Design review: a three-helix minibinder for a Streptomyces polyketide cyclase

A methionine stands out from a helix of the target, a polyketide cyclase from Streptomyces. Small alanine and glycine residues lie beside it, and nearby strands carry acidic side chains.

Target sequence: MIPVNDKPLSKRTPEEVYASHGAALMAEDLDALAANFAEDAVIITPAGVRHGKDGARQNFTQLFSDLPQAEWDMKTTLFGGEILFLEWSATSAENNATHGVDTFVIRDGLIQAQTVRYALTPKSR

Starting binder sequence: SYREFHKEAAKFLGELTPEEYFSVMAEIKETAAAKSAALGGNPTDDQRYEIRKEAYAEVKAEHRRQQ

Co-folded model of the target and the binder:
Amino acid sequence: MIPVNDKPLSKRTPEEVYASHGAALMAEDLDALAANFAEDAVIITPAGVRHGKDGARQNFTQLFSDLPQAEWDMKTTLFGGEILFLEWSATSAENNATHGVDTFVIRDGLIQAQTVRYALTPKSR
Amino acid sequence: SYREFHKEAAKFLGELTPEEYFSVMAEIKETAAAKSAALGGNPTDDQRYEIRKEAYAEVKAEHRRQQ
Repeated sequence: MIPVNDKPLSKRTPEEVYASHGAALMAEDLDALAANFAEDAVIITPAGVRHGKDGARQNFTQLFSDLPQAEWDMKTTLFGGEILFLEWSATSAENNATHGVDTFVIRDGLIQAQTVRYALTPKSR
Repeated sequence: SYREFHKEAAKFLGELTPEEYFSVMAEIKETAAAKSAALGGNPTDDQRYEIRKEAYAEVKAEHRRQQ
């Protein structure tokens, strides 16, 4: 076996970063999610602006509180250079999310910026 | 349980190259859509959960056969 030296995060493509993000999202792994964000990342939601890896942890903590063990439907995934555009919805036992839209700026193998919005709808019984 | 399913799904997805990840996710989505259509569409939440589990299992099995 030839050990694959740990690829520096800076050498990851936007597609590699997004695949890591998707696996971490499915695992609900806050540390793995935060690892994909730059130390000075800017994260914007309708509630305001958060920064860096701690900001990412705060946002994903809220996301998993709203949508525990969600089934994600990534309706649109479009890469344009450094920019990733997502449209999505999600279902969970507590809430559904509709009209999910994210834009990511991914440069140097890390998420440098993310905007995200979605509408929560309580699950009907 | 959802937790057990999500752990196993995350493990499988984490093993994939980026090209495999996108291909597998597309196949899972198509498989789930076909299963939903076979039920007449508009599945209940329980049916959606089972459809998703089945779609992951089928796509995972096919992926491993191609290895």

All structures and binding outcomes here come from a predictive model, and none has been measured.

In the starting design, His6, Ala9, Ala10 and Leu13 of the binder's first helix gather around target Met26. The second helix lays Pro18, Tyr21 and Phe22 against the stretch from target Glu15 to Ala19, and pairs Lys29 with target Asp73. The third helix makes salt bridges to target Glu71 and Lys123. Replacements are always in the binder, and the target's residues are labelled as such.

The Pro18→Ala variant, set against the starting design, is predicted to be a far stronger binder. Alanine rests on target Glu15 and Glu16 just as proline does, so the contacts do not explain the gain. A smaller residue without proline's rigid ring may let the start of the second helix settle more comfortably. Ala18 is carried forward.

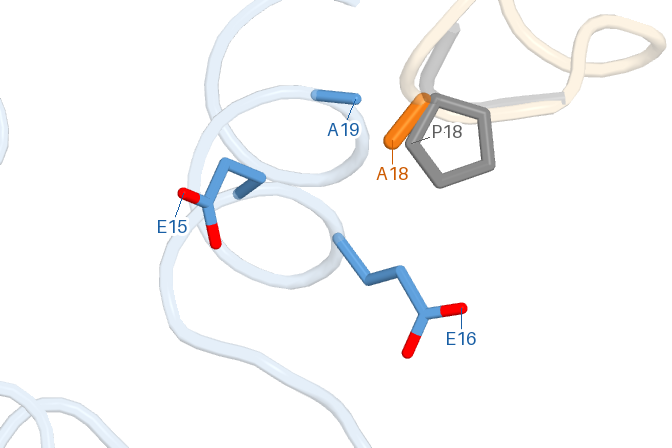
Pro18→Ala beside target Glu15, Glu16 and Ala19, with the old side chain gray, the new one orange and target residues blue. Here and below, any dashes link polar atoms that lie close in one sampled model; the description keeps to bonds found in a majority of the models.

His6→Glu, Tyr21→Met and Arg52→Ile together likely disfavor complex formation by a wide margin. The model cannot place this design reliably, so only the old contacts are available. His6 hydrogen-bonds to the backbone of target Ala70, Tyr21 covers target Ala19, and Arg52 pairs with target Glu71. Disturbing any of these could contribute.

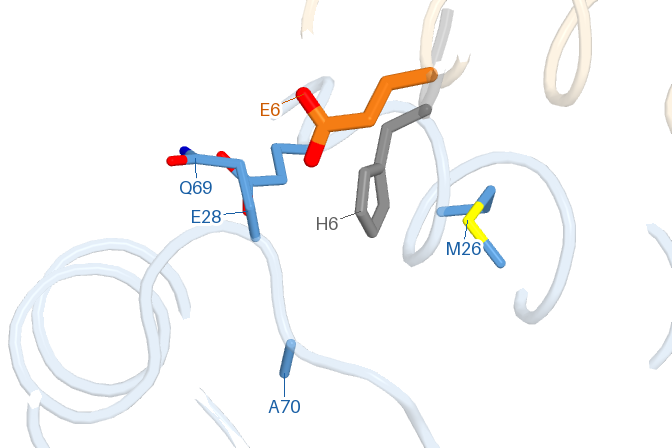
His6→Glu, overlaid on the earlier design's pose, near target Met26, Gln69 and Ala70.

The design with His6→Val, Phe22→His and Arg48→His is one to drop, with far worse predicted binding. No dependable arrangement emerges. Valine cannot make histidine's side-chain hydrogen bond, a more polar ring replaces the phenylalanine against target Tyr18 and Phe79, and the arginine that pairs position 48 with target Glu71 is gone. These effects cannot be separated.

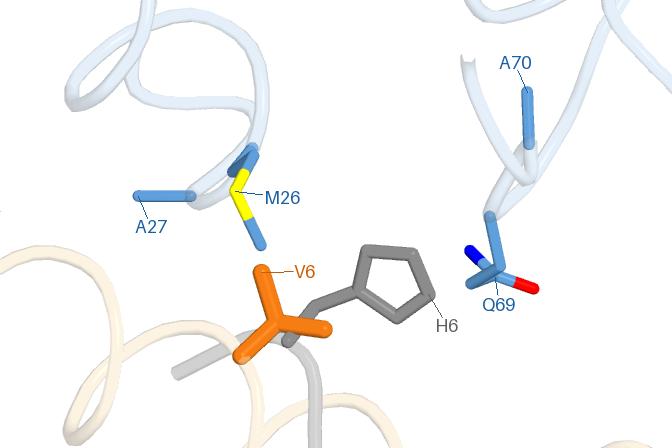
His6→Val with target Met26, Ala27, Gln69 and Ala70.

Arg48→Lys seems to hurt predicted binding. From the third helix, arginine forms a salt bridge with target Glu71 and lies against target Thr91, whereas lysine only grazes the threonine. The charge is unchanged, which suggests that arginine's reach and broad hydrogen-bonding head are what suit this spot.

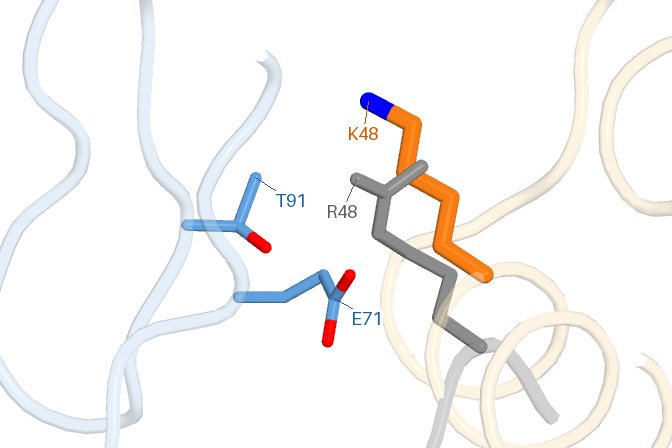
Arg48→Lys beside target Glu71 and Thr91.

The His6→Ile, Leu13→Ile and Arg52→Ile variant, set against the best design so far, is computed to be a far weaker binder. Its position on the target is uncertain. Isoleucine branches close to the backbone and has no polar group, so it may fit poorly around target Met26, and it cannot pair with target Glu71.

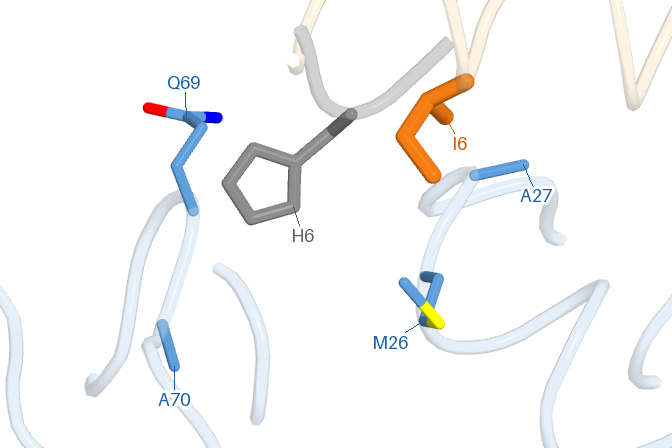
His6→Ile, one of the combined replacements, near target Met26, Gln69 and Ala70.

His6→Ile alone likely disfavors complex formation, and strongly. Isoleucine still touches target Met26, but gives up the contact with target Gln69 and the hydrogen bond to the backbone of target Ala70. A new bond from Tyr2 to the backbone of target Gln69 does not compensate. Histidine appears valuable because its ring both packs and hydrogen-bonds.

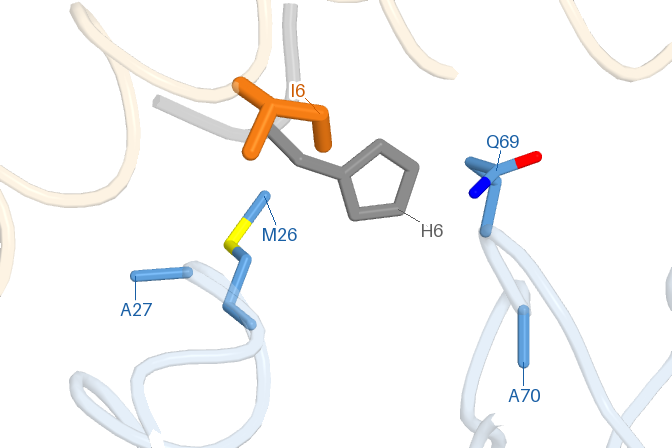
His6→Ile on its own, with target Met26, Ala27, Gln69 and Ala70.

The design with Lys29→Arg, Arg52→Ser and Tyr56→Leu is set aside, as it is modelled to bind far worse. Arg29 keeps the salt bridge to target Asp73, while Ser52 offers target Glu71 a hydrogen bond in place of a charge pair. Leu56 loses tyrosine's light touch on target Met26, and Leu13 comes away from target Ala23. Several modest losses may be adding up.

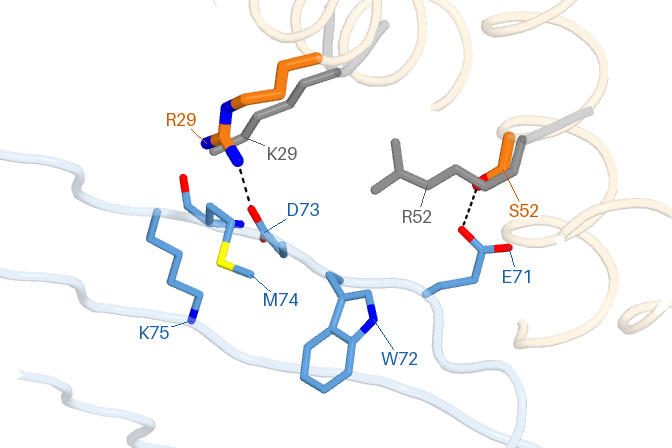
Lys29→Arg and Arg52→Ser along target residues Glu71 to Lys75.

Ala18→Ile seems to hurt predicted binding badly. Isoleucine keeps target Glu16 but loses target Glu15, and the whole binder shifts. New contacts form elsewhere, but the salt bridges from Lys29 to target Asp73 and from Asp45 to target Lys123 break. Since alanine also outperforms proline, this position probably has room for only a small side chain.

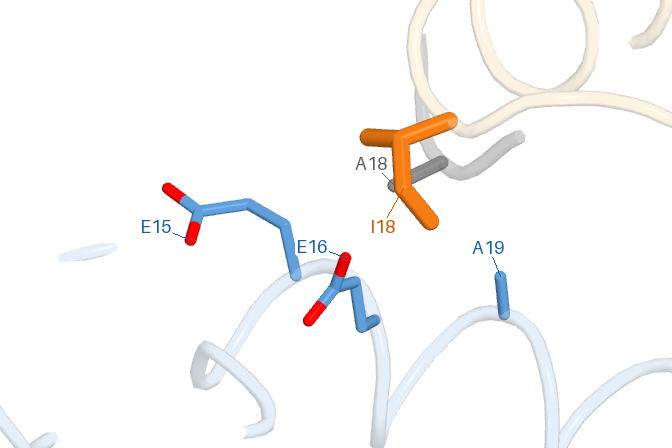
Ala18→Ile beside target Glu15, Glu16 and Ala19.

The Phe22→Leu, Arg52→Val and Tyr56→Ile variant is expected to be a much weaker binder than the best design so far. The model finds no convincing placement for it. It lacks both the aromatic ring against target Tyr18 and Phe79 and the one near target Met26, as well as a charge near target Glu71, so no single cause can be assigned.

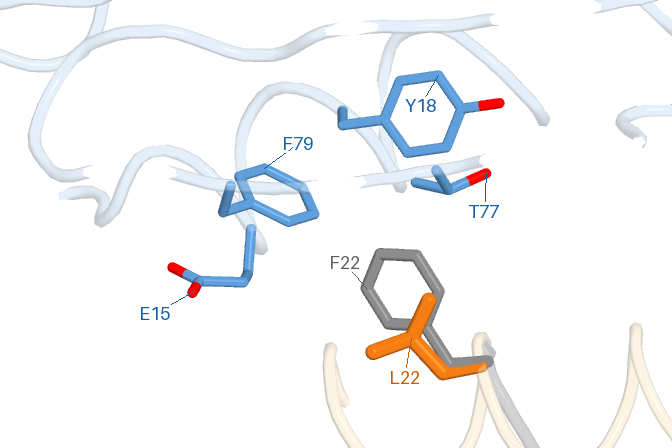
Phe22→Leu, overlaid on the earlier design's pose, near target Glu15, Tyr18 and Phe79.

Arg3→Lys, Ala10→Val and Phe22→Tyr together likely disfavor complex formation severely. The bound arrangement is again unresolved. Arg3 only brushes target Gln69 beforehand, whereas Ala10 and Phe22 sit directly on the target. Added bulk at target Met26 and Ala27, or a hydroxyl near target Phe79, could be hard to accommodate.

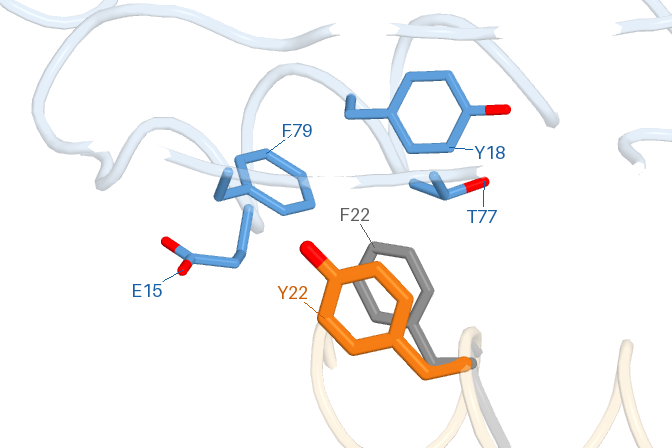
Phe22→Tyr, overlaid on the earlier design's pose, near target Tyr18, Thr77 and Phe79.

The Ala10→Gly variant is a keeper, predicted to bind the target better. Alanine presses on target Met26 and Ala27, while glycine only skims them and target Ala23. Meanwhile Tyr21 gains contact with target Gly22. Glycine usually costs a helix some stability, but removing the methyl group here may let the surfaces draw closer. Gly10 joins Ala18 in the best design so far.

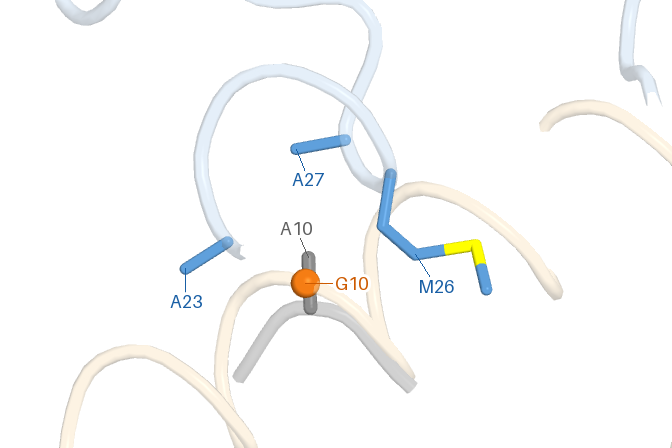
Ala10→Gly facing target Ala23, Met26 and Ala27.

Arg52→Gln seems neutral for predicted binding. In this background, arginine lies against target Glu71 and hydrogen-bonds to the backbone of target Ala70. Glutamine keeps only the former contact, and Arg48 now leans on that glutamate too. A positive charge at position 52 thus looks dispensable, though the replacement is not retained.

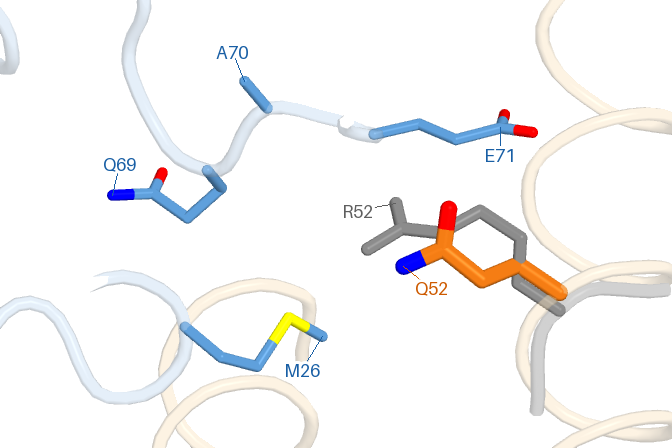
Arg52→Gln near target Gln69, Ala70 and Glu71.

The Leu13→Val variant, set against the best design so far, is a weaker binder in the model. Valine still meets target Ala23 and Met26, but the packing around that methionine changes, with His6 losing contact and the binder's Met25 gaining it. Leucine's longer reach and better helix propensity may hold this cluster in a more favorable shape.

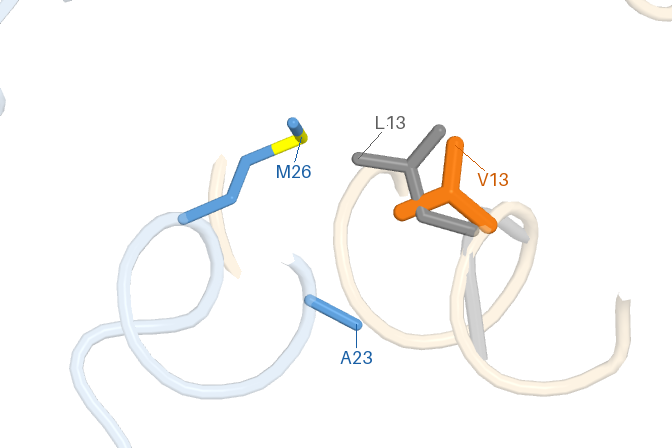
Leu13→Val against target Ala23 and Met26.

Tyr21→Val likely disfavors complex formation to a large degree. Tyrosine spans target Ala19 and Gly22, whereas valine reaches only the alanine, and Ala18 also loses target Glu15. Such small target residues leave a shallow patch on the helix, which a broad ring probably covers better than a short, branched side chain.

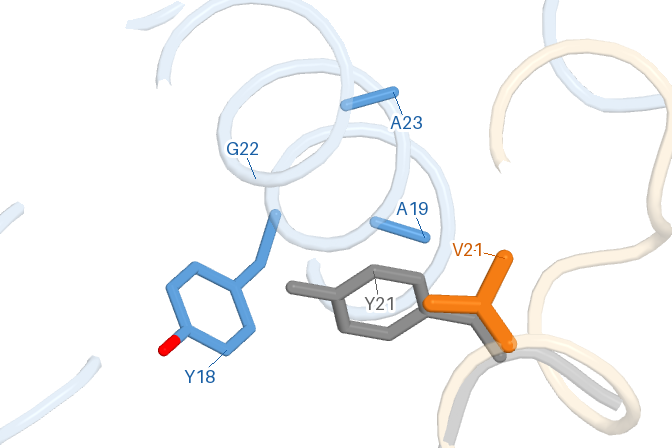
Tyr21→Val with target Tyr18, Ala19, Gly22 and Ala23.

The design with Tyr2→Arg, Ala32→Lys and Arg52→Glu is kept, with better predicted binding. Arg2 lies on target Gln69 as tyrosine does. Lys32 makes a salt bridge to target Glu71 from a position that had no lasting contact, while Glu52 touches the same glutamate despite their like charges. The new bridge may outweigh that repulsion, but no design isolates it. All three replacements go forward.

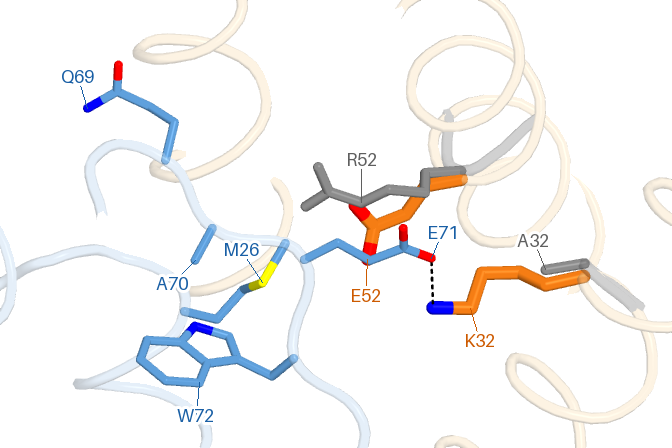
Arg52→Glu and Ala32→Lys around target Ala70, Glu71 and Trp72.

Asp45→Tyr seems to leave predicted binding about where it is. Aspartate, early in the third helix, forms a salt bridge with target Lys123. Tyrosine instead lies across target Ser92, Ala93 and Lys123 and hydrogen-bonds to that alanine's backbone. The exchange appears to be even, and Asp45 stays.

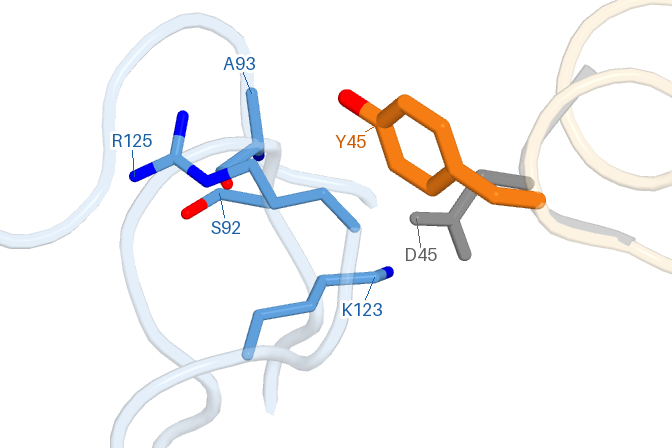
Asp45→Tyr near target Ser92, Ala93, Lys123 and Arg125.

The Gly10→Val variant is predicted to be a far weaker binder than the best design so far. Valine makes fuller contact with target Met26 and Ala27, and Lys29 gains a bond to the backbone of target Met74, but Ala18 loses target Glu15. With glycine also ahead of alanine, a side chain here probably acts as a wedge, so more local contact need not mean a better fit.

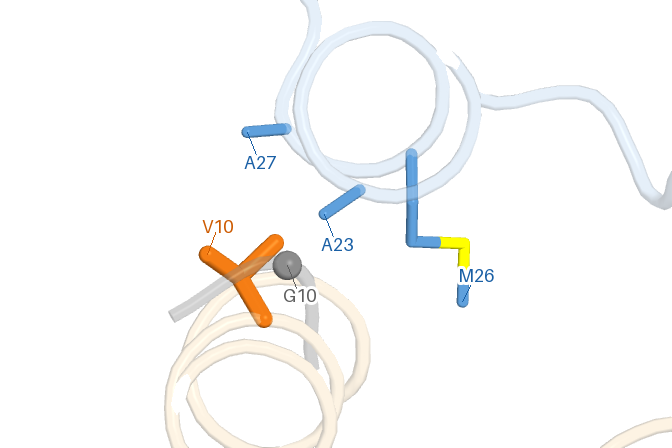
Gly10→Val facing target Ala23, Met26 and Ala27.

Ala9→Trp, Tyr21→Val and Arg48→Glu together likely disfavor complex formation heavily. The model yields no trustworthy complex. Val21 is already costly alone, tryptophan may crowd target Met26, and Glu48 puts a negative charge where arginine paired with target Glu71. The share of each is unknown.

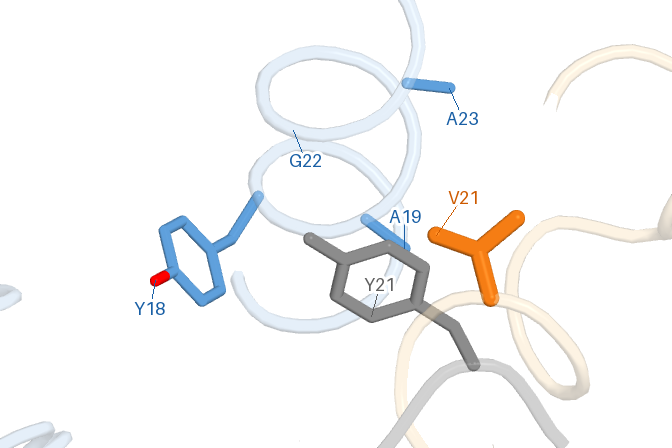
Tyr21→Val, one of the combined replacements, near target Ala19, Gly22 and Ala23.

The Ile28→Val variant brings no gain and no loss in predicted binding. Neither side chain at this second-helix position makes lasting contact with the target, so trimming it presumably leaves the interface undisturbed. Ile28 remains.

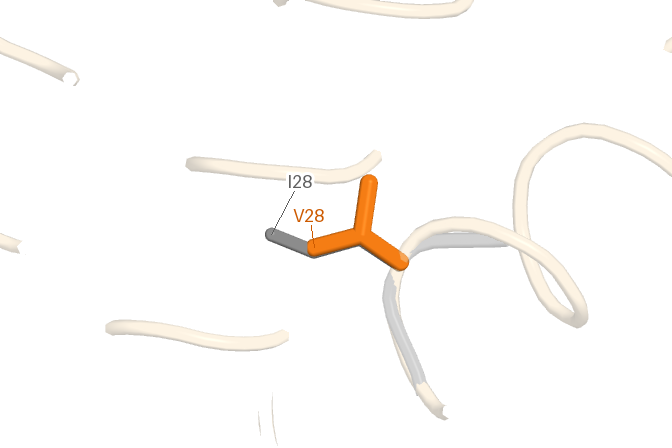
Ile28→Val, with no target residue close enough to be drawn.

The best design overall carries Tyr2→Arg, Ala10→Gly, Pro18→Ala, Ala32→Lys and Arg52→Glu. It is predicted to bind far better than the starting design, and its interface is modelled with confidence.

Final binder sequence: SRREFHKEAGKFLGELTAEEYFSVMAEIKETKAAKSAALGGNPTDDQRYEIEKEAYAEVKAEHRRQQ

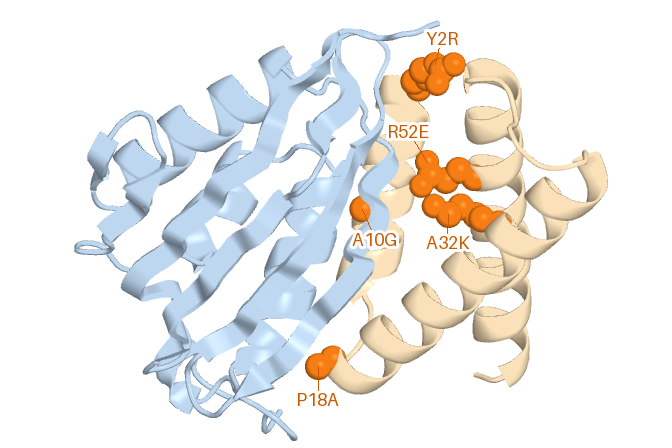
The whole final complex, with the target pale blue, the binder pale orange and side chains that differ from the start as orange spheres.

The predictions favor a binder that encloses target Met26 without crowding it, here through Phe5, His6, Ala9, Leu13 and Tyr56. Position 6 does best with histidine, which in the final design hydrogen-bonds to the backbone of target Met26 and Gln69, and position 13 prefers leucine to valine. Where the helices approach closely, the model favors very small residues, glycine at 10 and alanine at 18. It also favors tyrosine's broad ring at 21, over target Ala19 and Gly22. Phe22 against target Tyr18 and Phe79 is worth preserving, though it is only ever replaced in combination.

At the polar edge, the favored design meets target Glu71 with Arg48 and Lys32, and target Asp73 with Lys29, although only Arg48 is tested alone. Positions 28, 45 and 52 tolerate some change. The predictions argue against bulk at 10 or 18, against side chains that branch near the backbone at 6, 13 or 21, and against treating lysine as a stand-in for arginine at 48.